Q: How does a binder cover exposed hydrophobic side chains while also accommodating the lysine and arginines beside them? That is the problem at this site on a DUF6898 domain-containing protein from Devosiaceae.

The target sequence is: MSSAGQGREVLFEFRQAGPQIRVAAIDVETGIEVVAIAPLTASETQMKNLALAKLRRRIEMDTGKGT

The starting design, an 86-residue minibinder, is: MSRELKEALAPFLFAVAKAVNPGALNLAENFRGDMSDEERMVLLKIYASKFRGKSREERKEIIAKYVENEEIQEEILELLEEVINQ

Folding the sequences together gives this model.
Amino acid sequence: MSSAGQGREVLFEFRQAGPQIRVAAIDVETGIEVVAIAPLTASETQMKNLALAKLRRRIEMDTGKGT
Amino acid sequence: MSRELKEALAPFLFAVAKAVNPGALNLAENFRGDMSDEERMVLLKIYASKFRGKSREERKEIIAKYVENEEIQEEILELLEEVINQ
Repeated sequence: MSSAGQGREVLFEFRQAGPQIRVAAIDVETGIEVVAIAPLTASETQMKNLALAKLRRRIEMDTGKGT
Repeated sequence: MSRELKEALAPFLFAVAKAVNPGALNLAENFRGDMSDEERMVLLKIYASKFRGKSREERKEIIAKYVENEEIQEEILELLEEVINQ
């Protein structure tokens, strides 16, 4: 029952670049995109969670704090 | 977690990530000192696997290479043990 980010559509892209995975998370409403780098040993869930955490912080900085 | 711990985790995890991903680029974006606690814990879980087969003493020696403050070394060690034992 959270109001922040509730109902928010996020797209993920996974791209393997040699020994690492690049995970992009894009917030559809704002177009904000973040990229996380993960080792091949990370699970898909871990990769998504990392990118989401970065995206949430980025959205909060852009819309909530401005500092 | 304390501000001192948060500030020490980023460079520590960065060093571990470089060991896991030789030649990886752009890792610094993952390990900024102003990371959220959510980001720190996710990264810790991802890289804790490097420590699974190591003794407590081996883990402490690795941590000590990157963290000078002994109290912070112990806090990181405890975090690793929690994540590994979960």

A: In general, nonpolar surfaces need close packing, and charged groups need partners or access to water. All structures and binding effects here come from computation, with nothing measured experimentally.

Q: The first mutant is A24D/N30D. The binder's loop residue Ala24 grazes target Gln20, while Asn30, in helix 2, rests on target Ile37 and hydrogen-bonds to its backbone. What is the expected outcome?

A: Probably diminished binding. Asp24 packs against target Gln20, and Asp30 keeps the old contacts while adding a salt bridge to target Lys54. Binder Glu39 also pairs with target Arg57. These gains leave the decline unexplained.

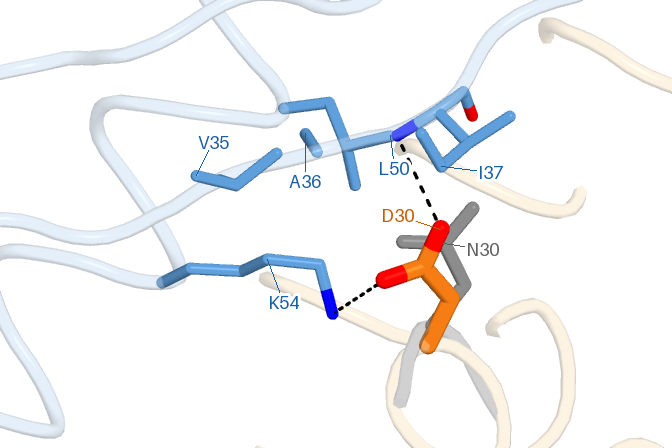
N30D, with the old side chain gray, the new one orange, and target residues including Ile37 and Lys54 blue. In every panel, a dashed line is a polar contact in that particular model; some don't hold up in repeat predictions, and the text doesn't count them.

Q: E39M/I46N changes helix 3. Glu39 touches target Ala53 and salt-bridges to Lys54; Ile46 lies against target Pro39, Gln46 and Leu50. Is this a stronger or weaker binder than its parent?

A: A much weaker one is predicted, with no reliable bound arrangement. Losing either the charge pair or the nonpolar packing could be responsible.

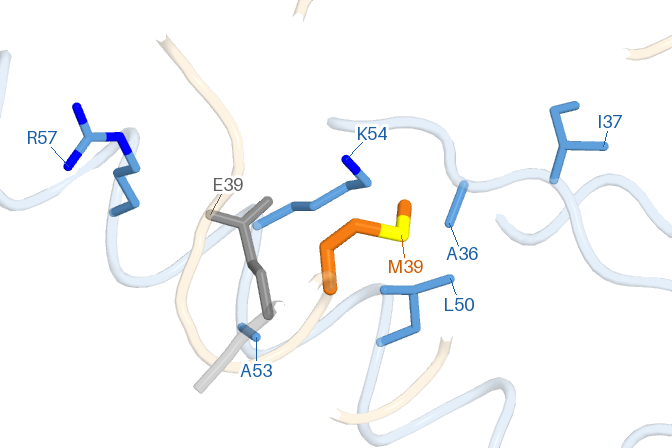
E39M overlaid on the parent's pose, near target Ala53, Lys54 and Arg57.

Q: N30Q/K50Q lengthens the amide bonded to target Ile37 and replaces Lys50, a helix 3 residue with no lasting contact. Does it gain or lose affinity?

A: It gains predicted affinity and becomes the parent. Gln30 keeps the backbone hydrogen bond and also reaches target Lys54, while Gln50 brushes target Thr41. Longer reach may help, as may removing a positive charge near a basic surface.

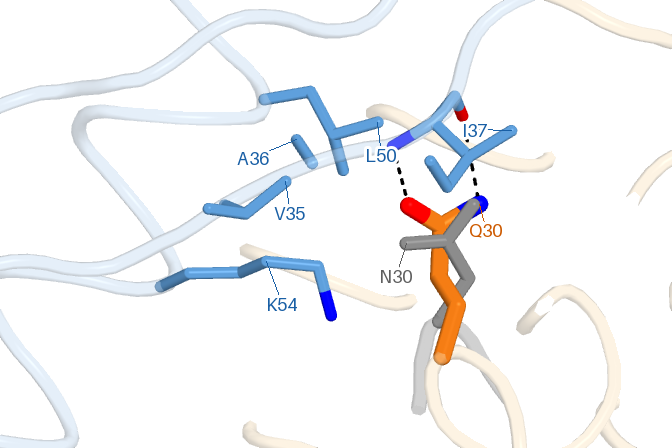
N30Q beside target Ile37 and Lys54.

Q: In this parent, Glu39 pairs with target Lys54 and Arg57, and Tyr47, also in helix 3, covers target Pro39. What is expected of E39L/Y47L?

A: Probably greatly diminished binding, and no dependable complex emerges. Leucine cannot form salt bridges or offer proline an aromatic face, so both mutations may cost something.

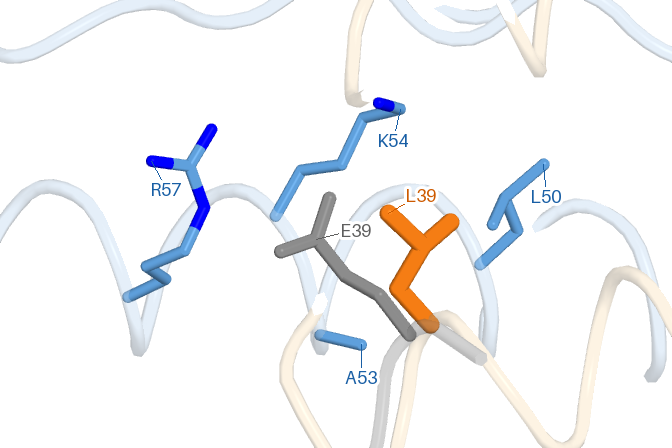
E39L overlaid on the parent's pose, near target Lys54 and Arg57.

Q: E39I/Y47F replaces the same salt-bridging glutamate and removes the hydroxyl from the ring on target Pro39. Stronger or weaker?

A: Far weaker in the prediction, with its placement uncertain. Keeping a ring is not enough, which suggests that the lost charge matters, although the hydroxyl might too.

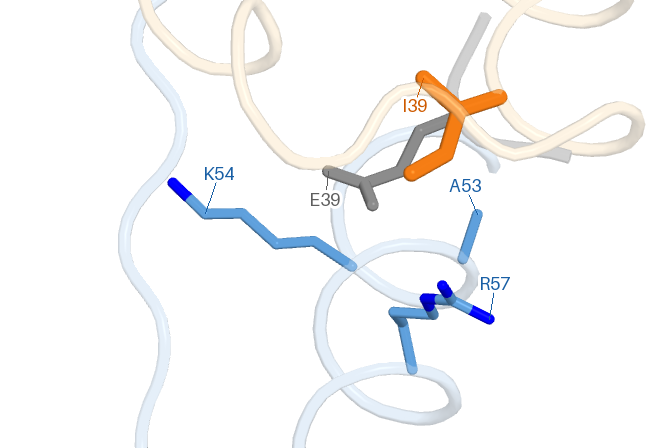
E39I with target Ala53, Lys54 and Arg57.

Q: N26F/L43D alters Asn26 in helix 2, which has no regular partner, and Leu43 in helix 3, which sits against target Leu50. Does affinity rise or fall?

A: Computed affinity falls sharply. Phe26 skims target Arg22, Asp43 salt-bridges to target Lys54, and binder Asn21 and Ala24 settle against target Gln20. The new charge pair may be poor compensation for lost leucine packing, but Phe26 could share the blame.

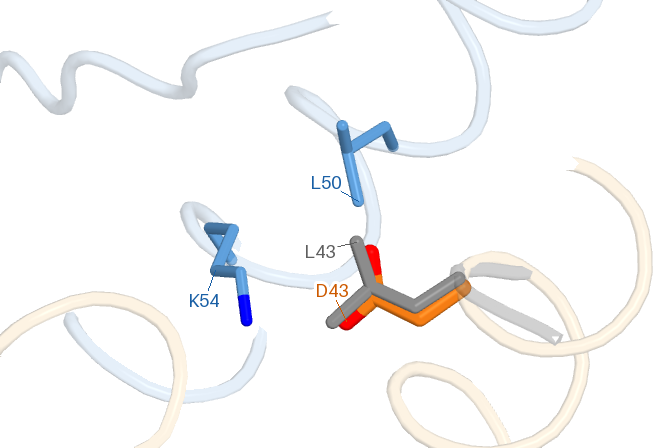
L43D beside target Leu50 and Lys54.

Q: Glu38, in helix 3, contacts target Ala53 and pairs with Arg56. What should E38R/Y47L do, given that it also replaces the ring on target Pro39?

A: It probably weakens binding severely, and its contacts cannot be assigned. Arg38 may repel target Arg56, though that effect cannot be separated from losing the ring.

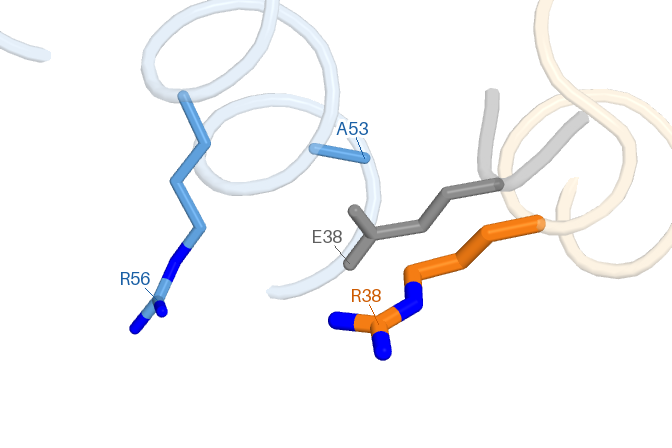
E38R with target Ala53 and Arg56.

Q: N26K/E39R puts positive charges at the unengaged Asn26 and at Glu39, the partner of target Lys54 and Arg57. Is it stronger or weaker than the parent?

A: Much weaker, by prediction, with no convincing docked structure. Repulsion from the basic site is a plausible cause.

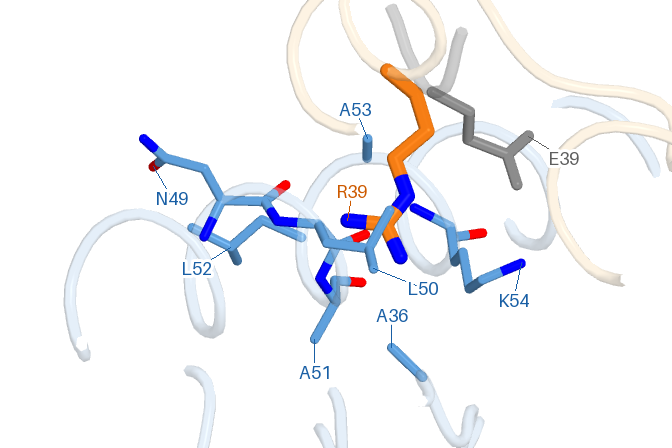
E39R overlaid on the parent's pose, near target Leu50, Ala53 and Lys54.

Q: A24V/E39L enlarges Ala24, which lightly touches target Pro19 and Gln20, and removes that same bridging carboxylate. Is affinity gained or lost?

A: A large loss is predicted, and the binding geometry is unresolved. Binder Tyr47 is intact here, adding to the suspicion that Glu39 matters, though Val24 may also hurt.

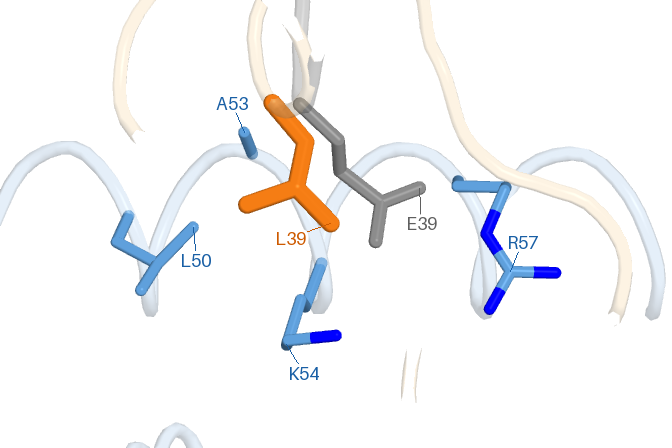
E39L placed on the parent's pose, with target Leu50, Ala53, Lys54 and Arg57.

Q: A24S/N26E gives a hydroxyl to the alanine skimming target Pro19 and Gln20, and puts an acid at the unpartnered Asn26. What is the expected outcome?

A: Probably improved binding, and this becomes the parent. Ser24, Glu26 and Asn21 all hydrogen-bond to target Gln20, and Asn21 meets target Pro19. Glu26 also salt-bridges to target Arg22 and lies against Ile37. Together the mutations seem to secure the binder to the target's strands.

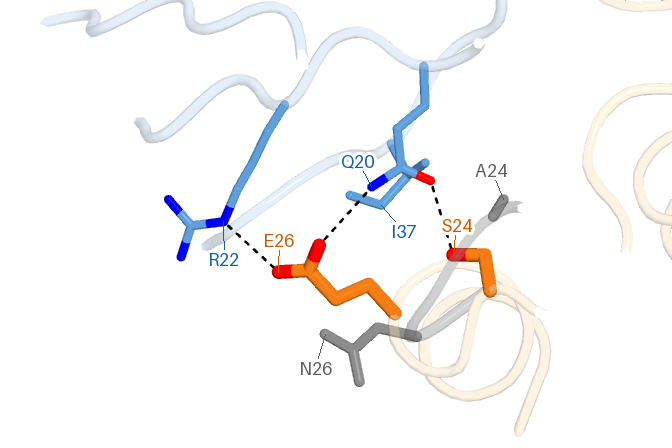
N26E and A24S with target Gln20, Arg22 and Ile37.

Q: V42A trims a helix 3 valine that contacts target Asn49 and Leu50. Stronger or weaker?

A: Stronger, as modelled, so it is carried forward. Binder Ala42 touches only target Leu50, but its neighbours gain: Glu38 packs against target Arg56, Glu39 regains its bridge to target Arg57, and Lys45 makes a backbone hydrogen bond with target Gln46. The smaller side chain may let the helix seat better.

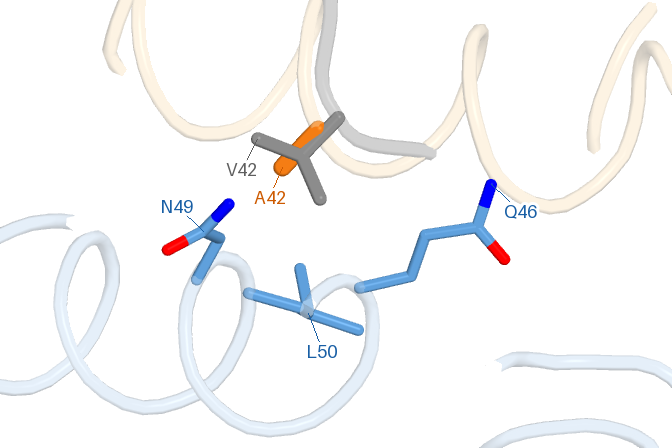
V42A with target Gln46, Asn49 and Leu50.

Q: E26K/E38Y replaces the glutamates paired with target Arg22 and Arg56, respectively. Does it gain or lose affinity?

A: It loses a great deal of predicted affinity. Lys26 brings a like charge near target Arg22, and Tyr38 only grazes target Ala53 and Arg56. Binder Glu39 also loses target Ala53 and its bridge to Arg57. Disrupted charge pairing in both regions is the likely reason.

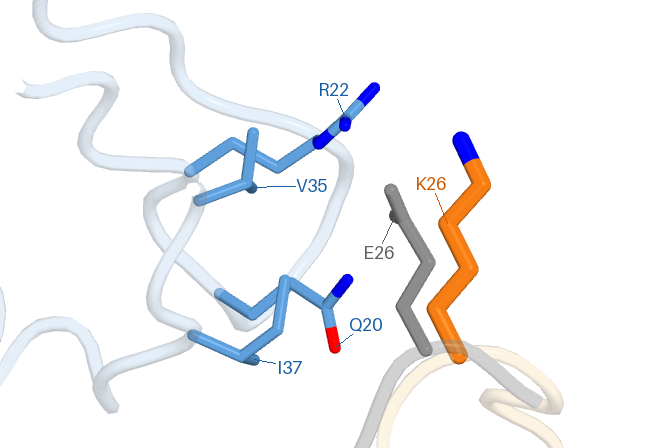
E26K with target Gln20, Arg22 and Ile37.

Q: E26D/Q30Y shortens the acid touching target Gln20, Arg22 and Ile37, and replaces the glutamine bonded to the Ile37 backbone. What is expected?

A: Probably much poorer binding. Tyr30 keeps the backbone bond and adds packing against target Ala36, but Asp26 has no stable contact, and binder Asn21 loses its bond to target Gln20. Aspartate may be too short, or the bulky tyrosine may shift the fit.

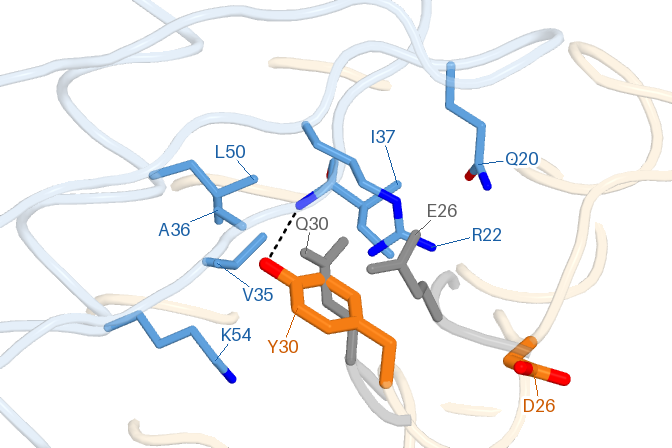
Q30Y and E26D with target Gln20, Arg22, Ala36, Ile37 and Lys54.

Q: E26V changes only that partner of target Gln20, Arg22 and Ile37. Is the mutant stronger or weaker?

A: Far weaker, according to the prediction. Val26 still touches target Ile37 but makes neither polar interaction. Binder Asn21 loses target Pro19, and binder Leu27 loses target Ile37. This isolates position 26, where the carboxylate appears to support the surrounding packing too.

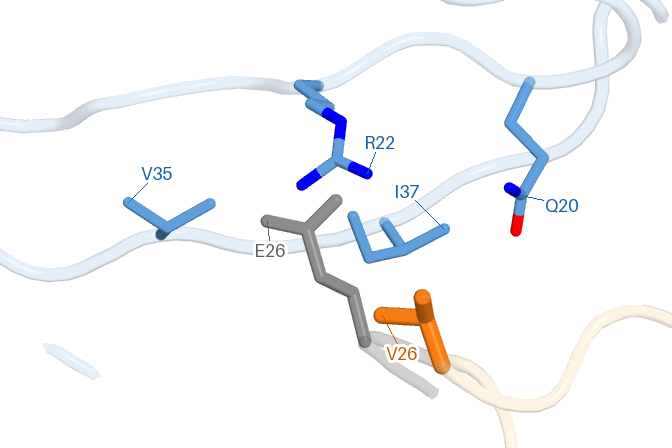
E26V beside target Gln20, Arg22 and Ile37.

Q: E26N/A42I restores asparagine in place of the acid paired with target Arg22, and enlarges the alanine on target Leu50. Does affinity rise or fall?

A: Predicted affinity falls steeply. Asn26 hardly reaches target Ile37, while Ile42 contacts target Asn49 and Leu50, as valine does. Binder Asn21 loses target Pro19 and its Gln20 bond, and Glu38 loses packing against target Arg56. The missing carboxylate could suffice, with added bulk possibly contributing.

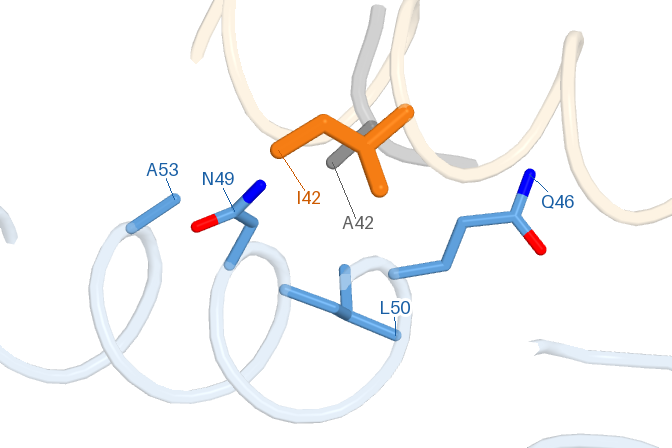
A42I with target Gln46, Asn49, Leu50 and Ala53.

Q: E39D/Y47F shortens the acid bridging target Lys54 and Arg57, and takes the hydroxyl off the ring on target Pro39. What is the likely result?

A: Probably greatly diminished binding, with no trustworthy placement. Charge and aromaticity both survive, so glutamate's reach, tyrosine's hydroxyl or both may be needed.

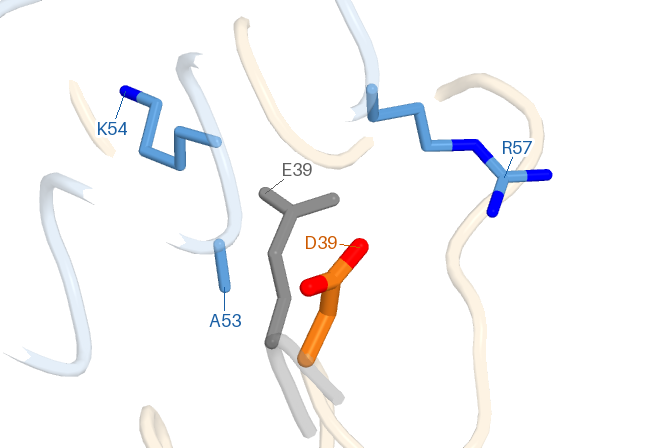
E39D with target Ala53, Lys54 and Arg57.

Q: S24T/Y47W enlarges both the serine bonded to target Gln20 and the ring on target Pro39. Stronger or weaker than the parent?

A: Much weaker is the prediction. Neither new residue holds a contact. Binder Asn21 and Glu26 lose their bonds to target Gln20, Asn21 leaves target Pro19, and Leu27 picks up target Ala38 and Pro39. Extra bulk at either position may displace the binder.

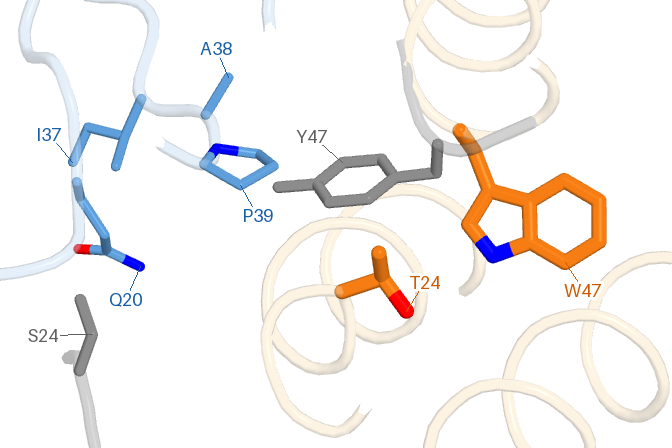
Y47W and S24T with target Gln20, Ile37, Ala38 and Pro39.

Q: Which design comes out best overall?

A: The one carrying A24S/N26E/N30Q/V42A/K50Q. It is predicted to bind far better than the start, with a confidently modelled interface.

Its sequence is: MSRELKEALAPFLFAVAKAVNPGSLELAEQFRGDMSDEERMALLKIYASQFRGKSREERKEIIAKYVENEEIQEEILELLEEVINQ

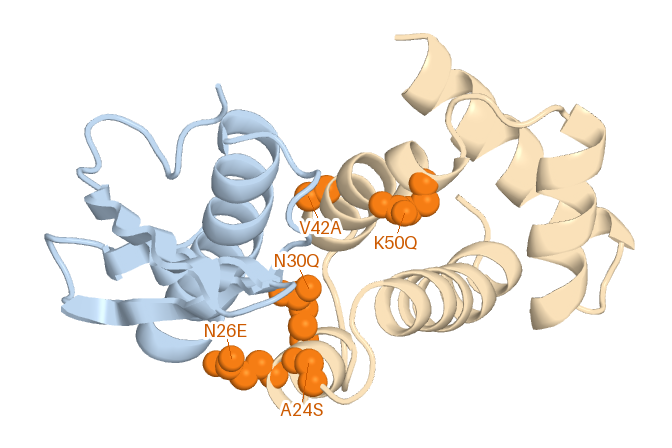
The final complex, with the target pale blue, the binder pale orange, and side chains that differ from the start as orange spheres.

Q: What does this target want from a binder?

A: The predictions favor long acidic side chains flanking a nonpolar centre. The clearest case is binder Glu26, facing target Gln20 and Arg22. Glu38 pairs with target Arg56, and Glu39 with target Lys54 and Arg57, though neither is mutated alone.

In the centre, they favor a small alanine at binder position 42. Leu43 and Ile46 join it on target Leu50, Leu27 meets target Ile37, and Tyr47 covers target Pro39. Neutral polar groups supply hydrogen bonds around them: Asn21 and Ser24 to target Gln20, Gln30 to the target's Ile37 backbone, and Gln50 to target Thr41. The individual contributions of these supporting residues are less certain.

The predictions argue against making the glutamates positive, neutral or shorter, putting polar groups at binder positions 43 and 46, replacing Tyr47, or adding bulk at 24 and 42, although most of these warnings rest on paired mutations.